The binder covered a surface of loops and adjoining strands and helices on the bacterial enzyme 2-amino-4-hydroxy-6-hydroxymethyldihydropteridine pyrophosphokinase, where charged side chains lay among aromatic rings and prolines.

Target sequence: MQTVDAYIGLGSNLSDPQEQVTRALQELDSISDTHLMKASGLYVSKPMGPSDQPDYVNAVAKISTSLPPESLLIELQGIEQAHQRQRKDQRWGPRTLDLDIILFGDLQMDTKTLQIPHYGVAEREFVLIPLQELQADLIIPGKGPVEDLIAQLPPYELSRINNQNDQA

Starting design, a helical minibinder of 70 residues: GLRRRLRRLRRQLRRYSRRHAESGARLRELAAEGLADSHRAHTVERDYAYLGPNADRLRRMIAEVERALQ

In silico complex, binder last:
Amino acid sequence: MQTVDAYIGLGSNLSDPQEQVTRALQELDSISDTHLMKASGLYVSKPMGPSDQPDYVNAVAKISTSLPPESLLIELQGIEQAHQRQRKDQRWGPRTLDLDIILFGDLQMDTKTLQIPHYGVAEREFVLIPLQELQADLIIPGKGPVEDLIAQLPPYELSRINNQNDQA
Amino acid sequence: GLRRRLRRLRRQLRRYSRRHAESGARLRELAAEGLADSHRAHTVERDYAYLGPNADRLRRMIAEVERALQ
Repeated sequence: MQTVDAYIGLGSNLSDPQEQVTRALQELDSISDTHLMKASGLYVSKPMGPSDQPDYVNAVAKISTSLPPESLLIELQGIEQAHQRQRKDQRWGPRTLDLDIILFGDLQMDTKTLQIPHYGVAEREFVLIPLQELQADLIIPGKGPVEDLIAQLPPYELSRINNQNDQA
Repeated sequence: GLRRRLRRLRRQLRRYSRRHAESGARLRELAAEGLADSHRAHTVERDYAYLGPNADRLRRMIAEVERALQ
């Protein structure tokens, strides 16, 4: 069995975004031929612009998988759809959960269906900061070390959630 | 210093503005190919929605630094 370490970005700003992301992290471990190896904490940021929208919650997961990237994408889409169906009146509205393949080993690909490394990885503090938490010395193929990419970011506001109410 | 910060902010704005325009063009291409509902289109749409407001924020920050240099 040939396994690859992949990094999955998770994001939500609807329908209890912290719970959406937390449940999705556990569901990654249930994908066939795949195991959750590590997860970052949850990170919160305020939405930009004039609308009154909920805060964004993001996390990154490191998984080990023997699925090809296209098959993994299909599995991730299955999880997204299950989260969307829990809000049965929302199939035509904004998505409740986004799952993205950020990295897939050292692979670089750009097809009509999938781009790896993820198209926006080098500009997203809410991906780069959780990635650094998981692997401080990570090299993003074609882009360089995560720490160098973070150093080049414009100022950002991002807060790590470290609280679990049930254990207080 | 403020001059160094201004040069950095201007570089970042040029990058984000270019990426925002590229994302918009890619969305139009995907829609023309019947792929507007695809995973790829959704991914690009989120980048587009992220890059636009962040470019606006960079413009405001640049204006603040320019005022401070007067």

All structures and outcomes here were computed, so each comparison rests on a prediction and not on an experiment. Each variant was made from, and compared with, the best design up to that point, called the parent.

## Variant 1: position 40

Proline was put in place of Arg40, a residue of binder helix 2 that formed a salt bridge with target Asp110 and contacted Thr111, Lys112, Thr113 and Gln115. The variant underperformed severely in silico, and no reliable complex was modelled. Proline lacks a backbone amide hydrogen and probably disturbed the helix.

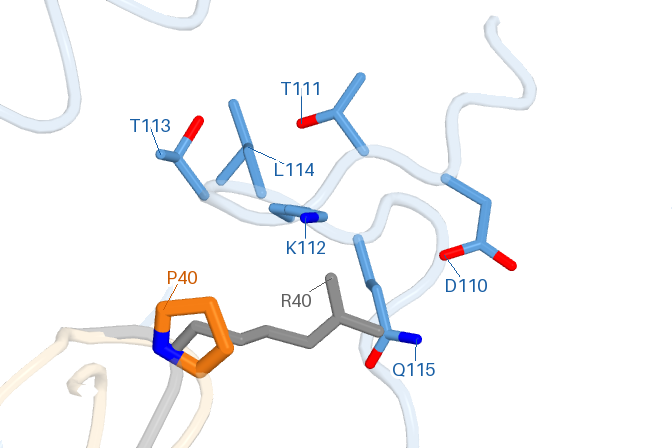
Proline (orange) in place of Arg40 (gray), with target residues Asp110 to Gln115 in blue. The close-ups each come from a single predicted structure, whose polar contacts are dashed; the description keeps to bonds found in a majority of the models.

## Variant 2: position 50

This variant had glutamate in place of Tyr50, which reached from helix 2 to target Phe126 and hydrogen-bonded to Glu125 and the Glu123 backbone. Predicted affinity was far lower, and the binder's placement became uncertain. Losing the ring and bringing negative charge near two target glutamates may both have contributed.

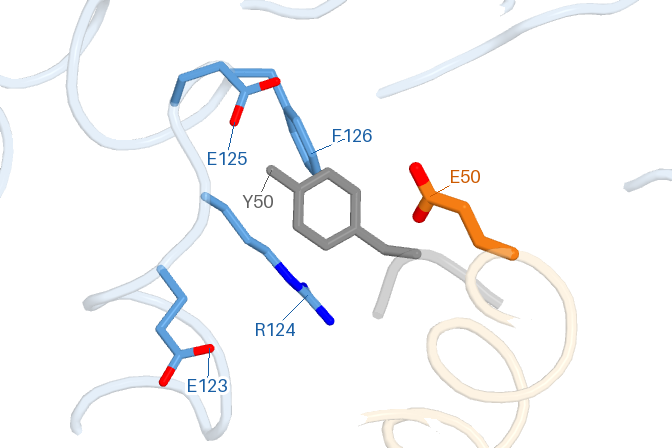
Glutamate in place of Tyr50, beside target Glu123 to Phe126.

## Variant 3: position 40

Asparagine was tried in place of Arg40, the partner of target Asp110 and its neighbours. The variant outperformed the parent in silico and replaced it. Asn40 hydrogen-bonded to the target backbone at Thr111, Lys112 and Gln115 and lay against Thr113 and Leu114. Binder Arg26 took over the Asp110 salt bridge, and binder Val44 met target Tyr119. A shorter, uncharged side chain may fit this stretch more easily.

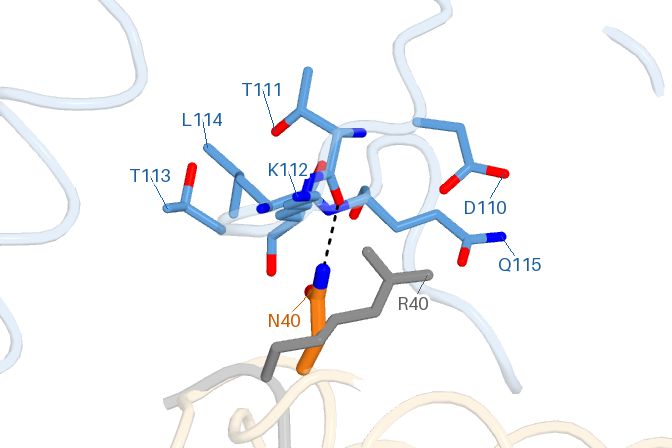
Asparagine in place of Arg40, beside target Asp110 to Gln115.

## Variant 4: position 33

Glycine went in place of Glu33 in helix 1, which had paired with target Lys112 in the starting design but had no lasting contact in the parent. Predicted affinity was essentially unchanged, and the parent was kept. Gly33 also stayed clear of the target, suggesting a peripheral position.

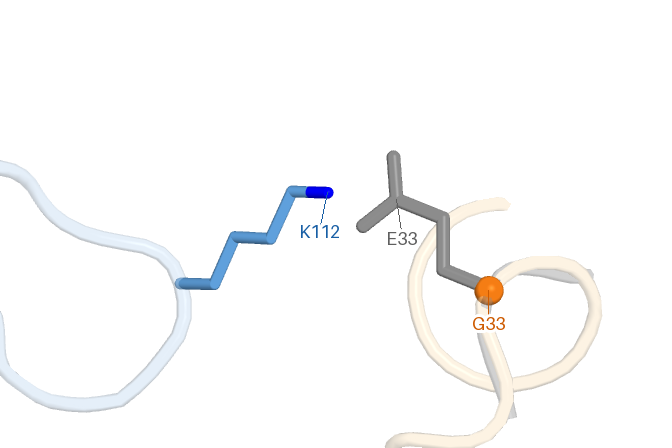
Glycine in place of Glu33, with target Lys112.

## Variant 5: positions 12 and 45

Two mutations came together: asparagine in place of Gln12 and arginine in place of Glu45. Gln12, in helix 1, touched target Pro154 and hydrogen-bonded to the Leu153 backbone, while Glu45, in helix 2, had no persistent target partner. Predicted affinity was higher, and both mutations were carried forward. Asn12 stayed against Pro154 and bonded to the Gln152 backbone instead, whereas Arg45 made no regular contact. Binder Arg15 and Arg57 gained packing against target Glu123 and Met48, respectively. Neither mutation was tested alone, so the gain could not be apportioned.

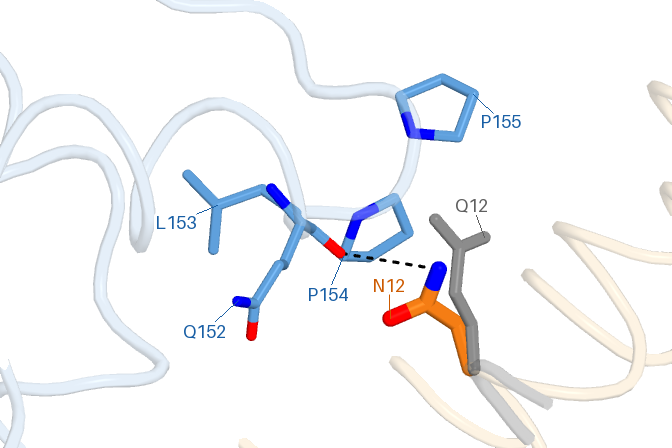
Asparagine in place of Gln12, beside target Gln152 to Pro155.

## Variant 6: position 46

Tyrosine stood in place of Arg46, a helix 2 residue that formed salt bridges with target Asp98 and Asp100, close to the like-charged Arg124. This variant underperformed in silico. The ring rested against target Arg124 and Phe126, which apparently did not make up for the lost charge pairing.

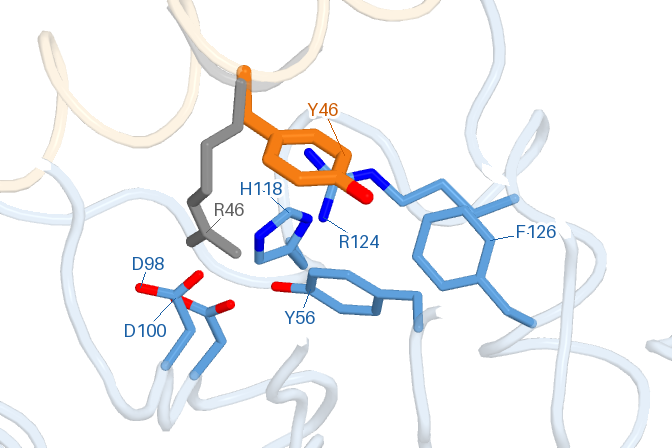
Tyrosine in place of Arg46, with target Asp98, Asp100, Arg124 and Phe126.

## Variant 7: position 46

With histidine in place of Arg46, the partner of the same two target aspartates, predicted affinity was lower. His46 hydrogen-bonded to target Arg124 and touched Phe126. Being short and mostly neutral, it probably could not serve the acidic pair as arginine had.

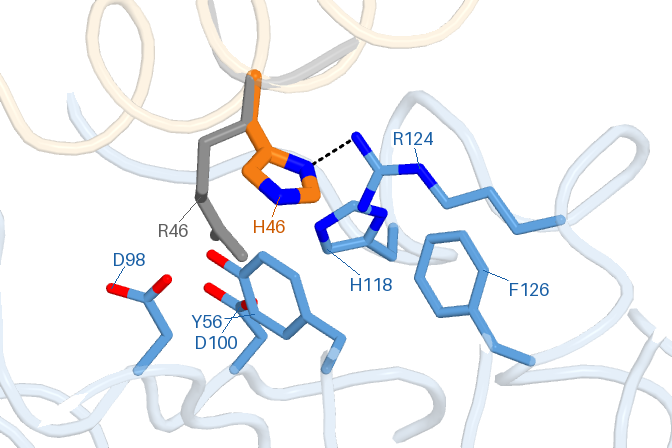
Histidine in place of Arg46, with target Asp98, Asp100, Arg124 and Phe126.

## Variant 8: positions 40 and 53

Serine in place of Asn40 was combined with leucine in place of Pro53. Asn40 bonded to the target backbone around Lys112, and Pro53, further along helix 2, only grazed target Met48. The variant roughly matched the parent in silico and was not adopted. Ser40 hydrogen-bonded to the target backbone from Lys112 to Leu114, and Leu53 contacted Met48 and Gly49. Both mutations seemed tolerated, although opposing effects could have cancelled.

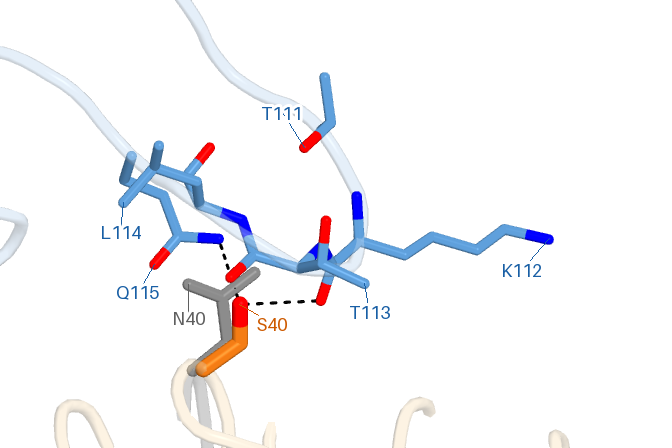
Serine in place of Asn40, beside target Thr111 to Gln115.

## Variant 9: position 40

Leucine was introduced in place of Asn40, whose hydrogen bonds reached target Thr111, Lys112 and Gln115. Predicted affinity held about level, and asparagine was retained. Leu40 lay against Lys112 and Thr113 without those bonds, suggesting that nonpolar contact from a similarly sized side chain could substitute for them.

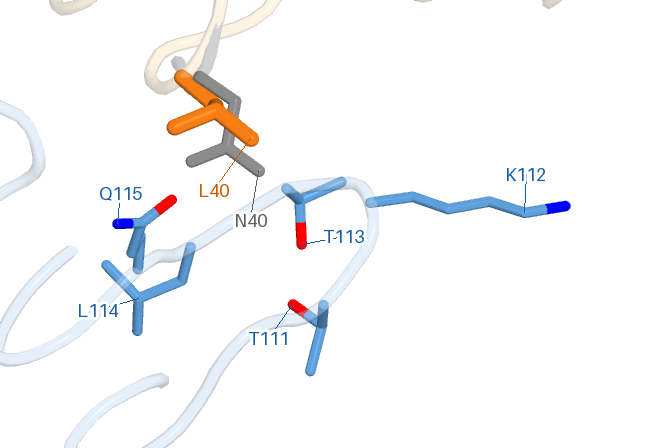
Leucine in place of Asn40, beside target Thr111 to Gln115.

## Variant 10: position 15

This variant carried methionine in place of Arg15, which formed a salt bridge from helix 1 to target Glu123 and bonded to the Ala122 backbone. It underperformed the parent in silico. Met15 touched target Pro154 instead, and binder Arg19 lost its hydrogen bond to target Tyr119. The loss of polar contacts and positive charge near Glu123 was a likely cause.

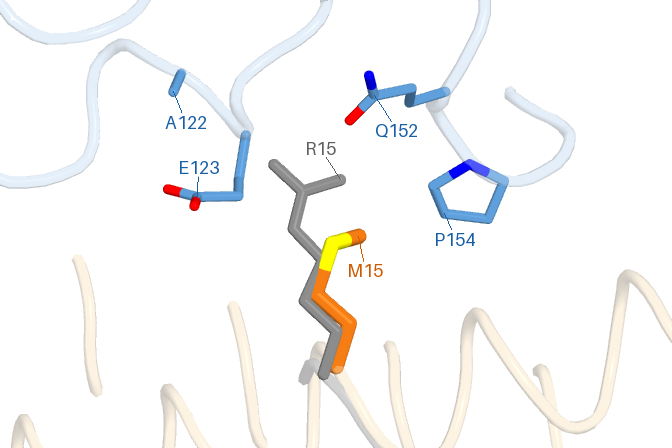
Methionine in place of Arg15, with target Ala122, Glu123, Gln152 and Pro154.

## Variant 11: position 9

Alanine was put in place of Leu9, a helix 1 residue resting on target Pro155. Predicted affinity was much lower. Ala9 no longer held contact with the target, and binder Arg15 lost its bond to target Ala122. Leucine may have both covered the proline and supported the binder's own helix packing.

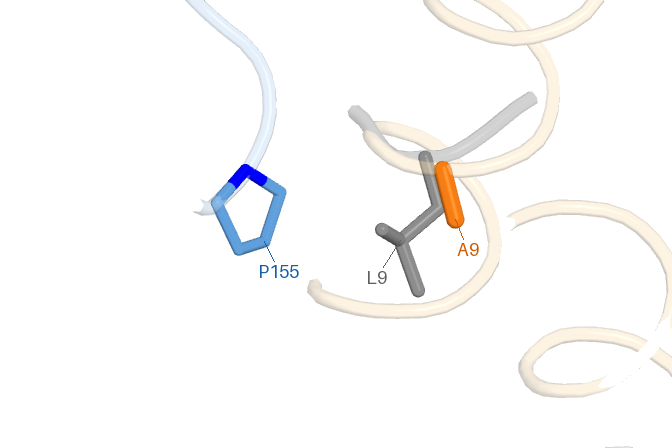
Alanine in place of Leu9, with target Pro155.

## Variant 12: position 47

Methionine went in place of Asp47, which touched target Tyr119 from helix 2 and formed a salt bridge with Arg124. The variant outperformed in silico and became the parent. Met47 lay across target Tyr119, Gly120 and Arg124. Binder Ser23 gained packing against Tyr119, while binder Arg15 left target Ala122 and Glu123 for the Gln152 backbone. A neutral residue may suit this site because burying a carboxylate is costly, even with a salt bridge.

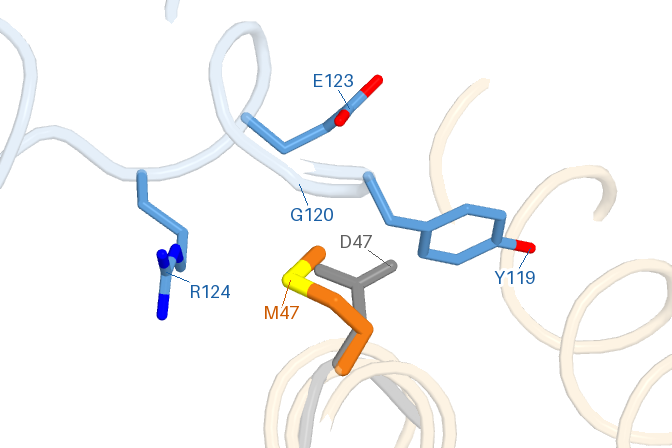
Methionine in place of Asp47, with target Tyr119, Gly120, Glu123 and Arg124.

## Variant 13: position 23

Phenylalanine was tried in place of Ser23, which sat in helix 1 against target Tyr119. Predicted affinity was far lower, and no dependable binding arrangement emerged. The bulky ring probably lacked room beside the tyrosine.

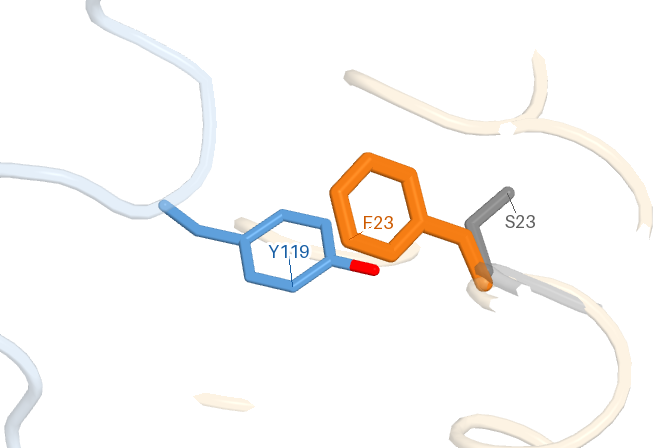
Phenylalanine in place of Ser23, overlaid on the parent's pose, with target Tyr119.

## Variant 14: position 40

Threonine stood in place of Asn40, which contacted the target from Thr111 to Gln115. The variant underperformed by a wide margin in silico and could not be placed reliably on the target. Because leucine had been tolerated, lost hydrogen bonds were an unlikely explanation. Threonine branches next to the backbone, which may have strained the helix or crowded the site.

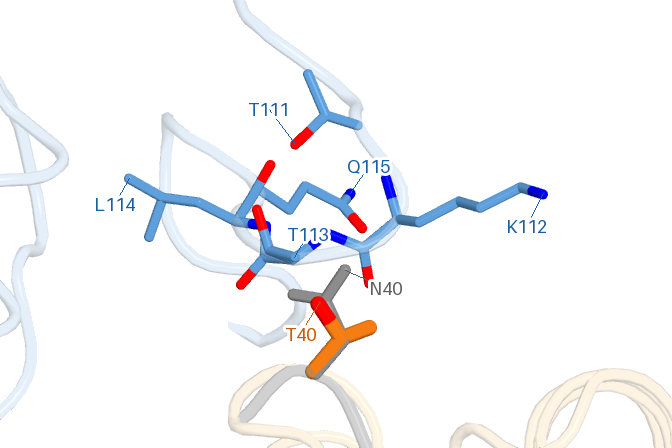
Threonine in place of Asn40, overlaid on the parent's pose, with target Thr111 to Gln115.

## Variant 15: position 47

This variant had threonine in place of Met47, which covered target Tyr119, Gly120 and Arg124. It performed comparably in silico, and methionine was kept. Thr47 still touched Tyr119 and Gly120, while binder Leu51 gained contact with target Glu123 and binder Tyr50 lost its bond there. Removing the aspartate's charge thus seemed to matter more than methionine's length.

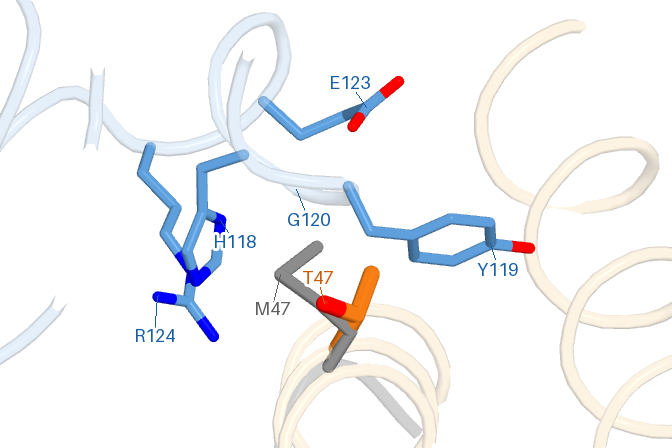
Threonine in place of Met47, with target Tyr119, Gly120 and Arg124.

## Variant 16: position 5

Glutamine was put in place of Arg5, a helix 1 residue without a consistent target partner. Predicted affinity stayed about the same, and the parent was retained. Gln5 likewise made no lasting contact, although binder Arg15 returned from target Gln152 to Ala122 and Glu123.

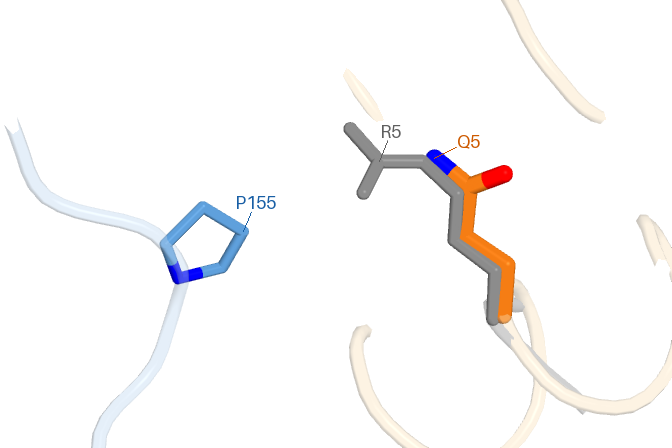
Glutamine in place of Arg5, with target Pro155.

## Resulting design and target preferences

Variant 12 was the best overall, with far higher predicted affinity than the starting design. It carried asparagine in place of both Gln12 and Arg40, arginine in place of Glu45 and methionine in place of Asp47.

Final sequence: GLRRRLRRLRRNLRRYSRRHAESGARLRELAAEGLADSHNAHTVRRMYAYLGPNADRLRRMIAEVERALQ

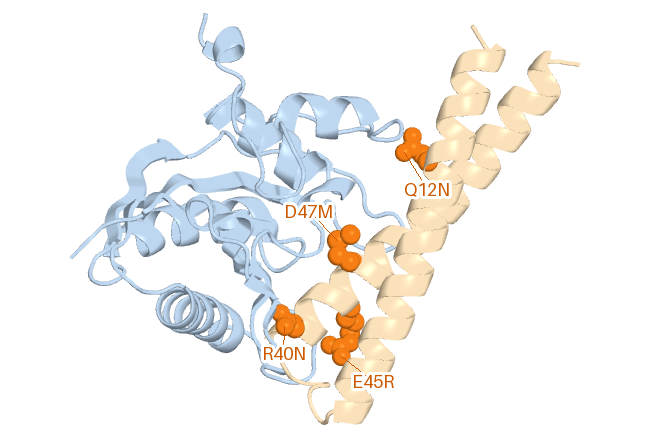
The final complex, with the target pale blue, the binder pale orange and the mutated side chains as orange spheres.

On binder helix 2, the predictions favored arginine at 46 for target Asp98 and Asp100, tyrosine at 50 for Glu125 and Phe126, and neutral methionine or threonine at 47 against Tyr119 and Gly120. At 40, facing target Thr111 to Gln115, they favored an uncharged, helix-compatible residue: asparagine, leucine or possibly serine. On helix 1, they favored leucine at 9 against target Pro155, a small residue at 23 beside Tyr119, and arginine at 15 near Glu123 and Gln152. Binder Asn12 and Arg45 were supported only as a pair, and positions 5 and 33 tolerated the mutations tried.

The predictions argued against proline or threonine at 40, negative charge at 47 or 50, bulk at 23, truncation at 9, and giving up the arginines at 15 and 46.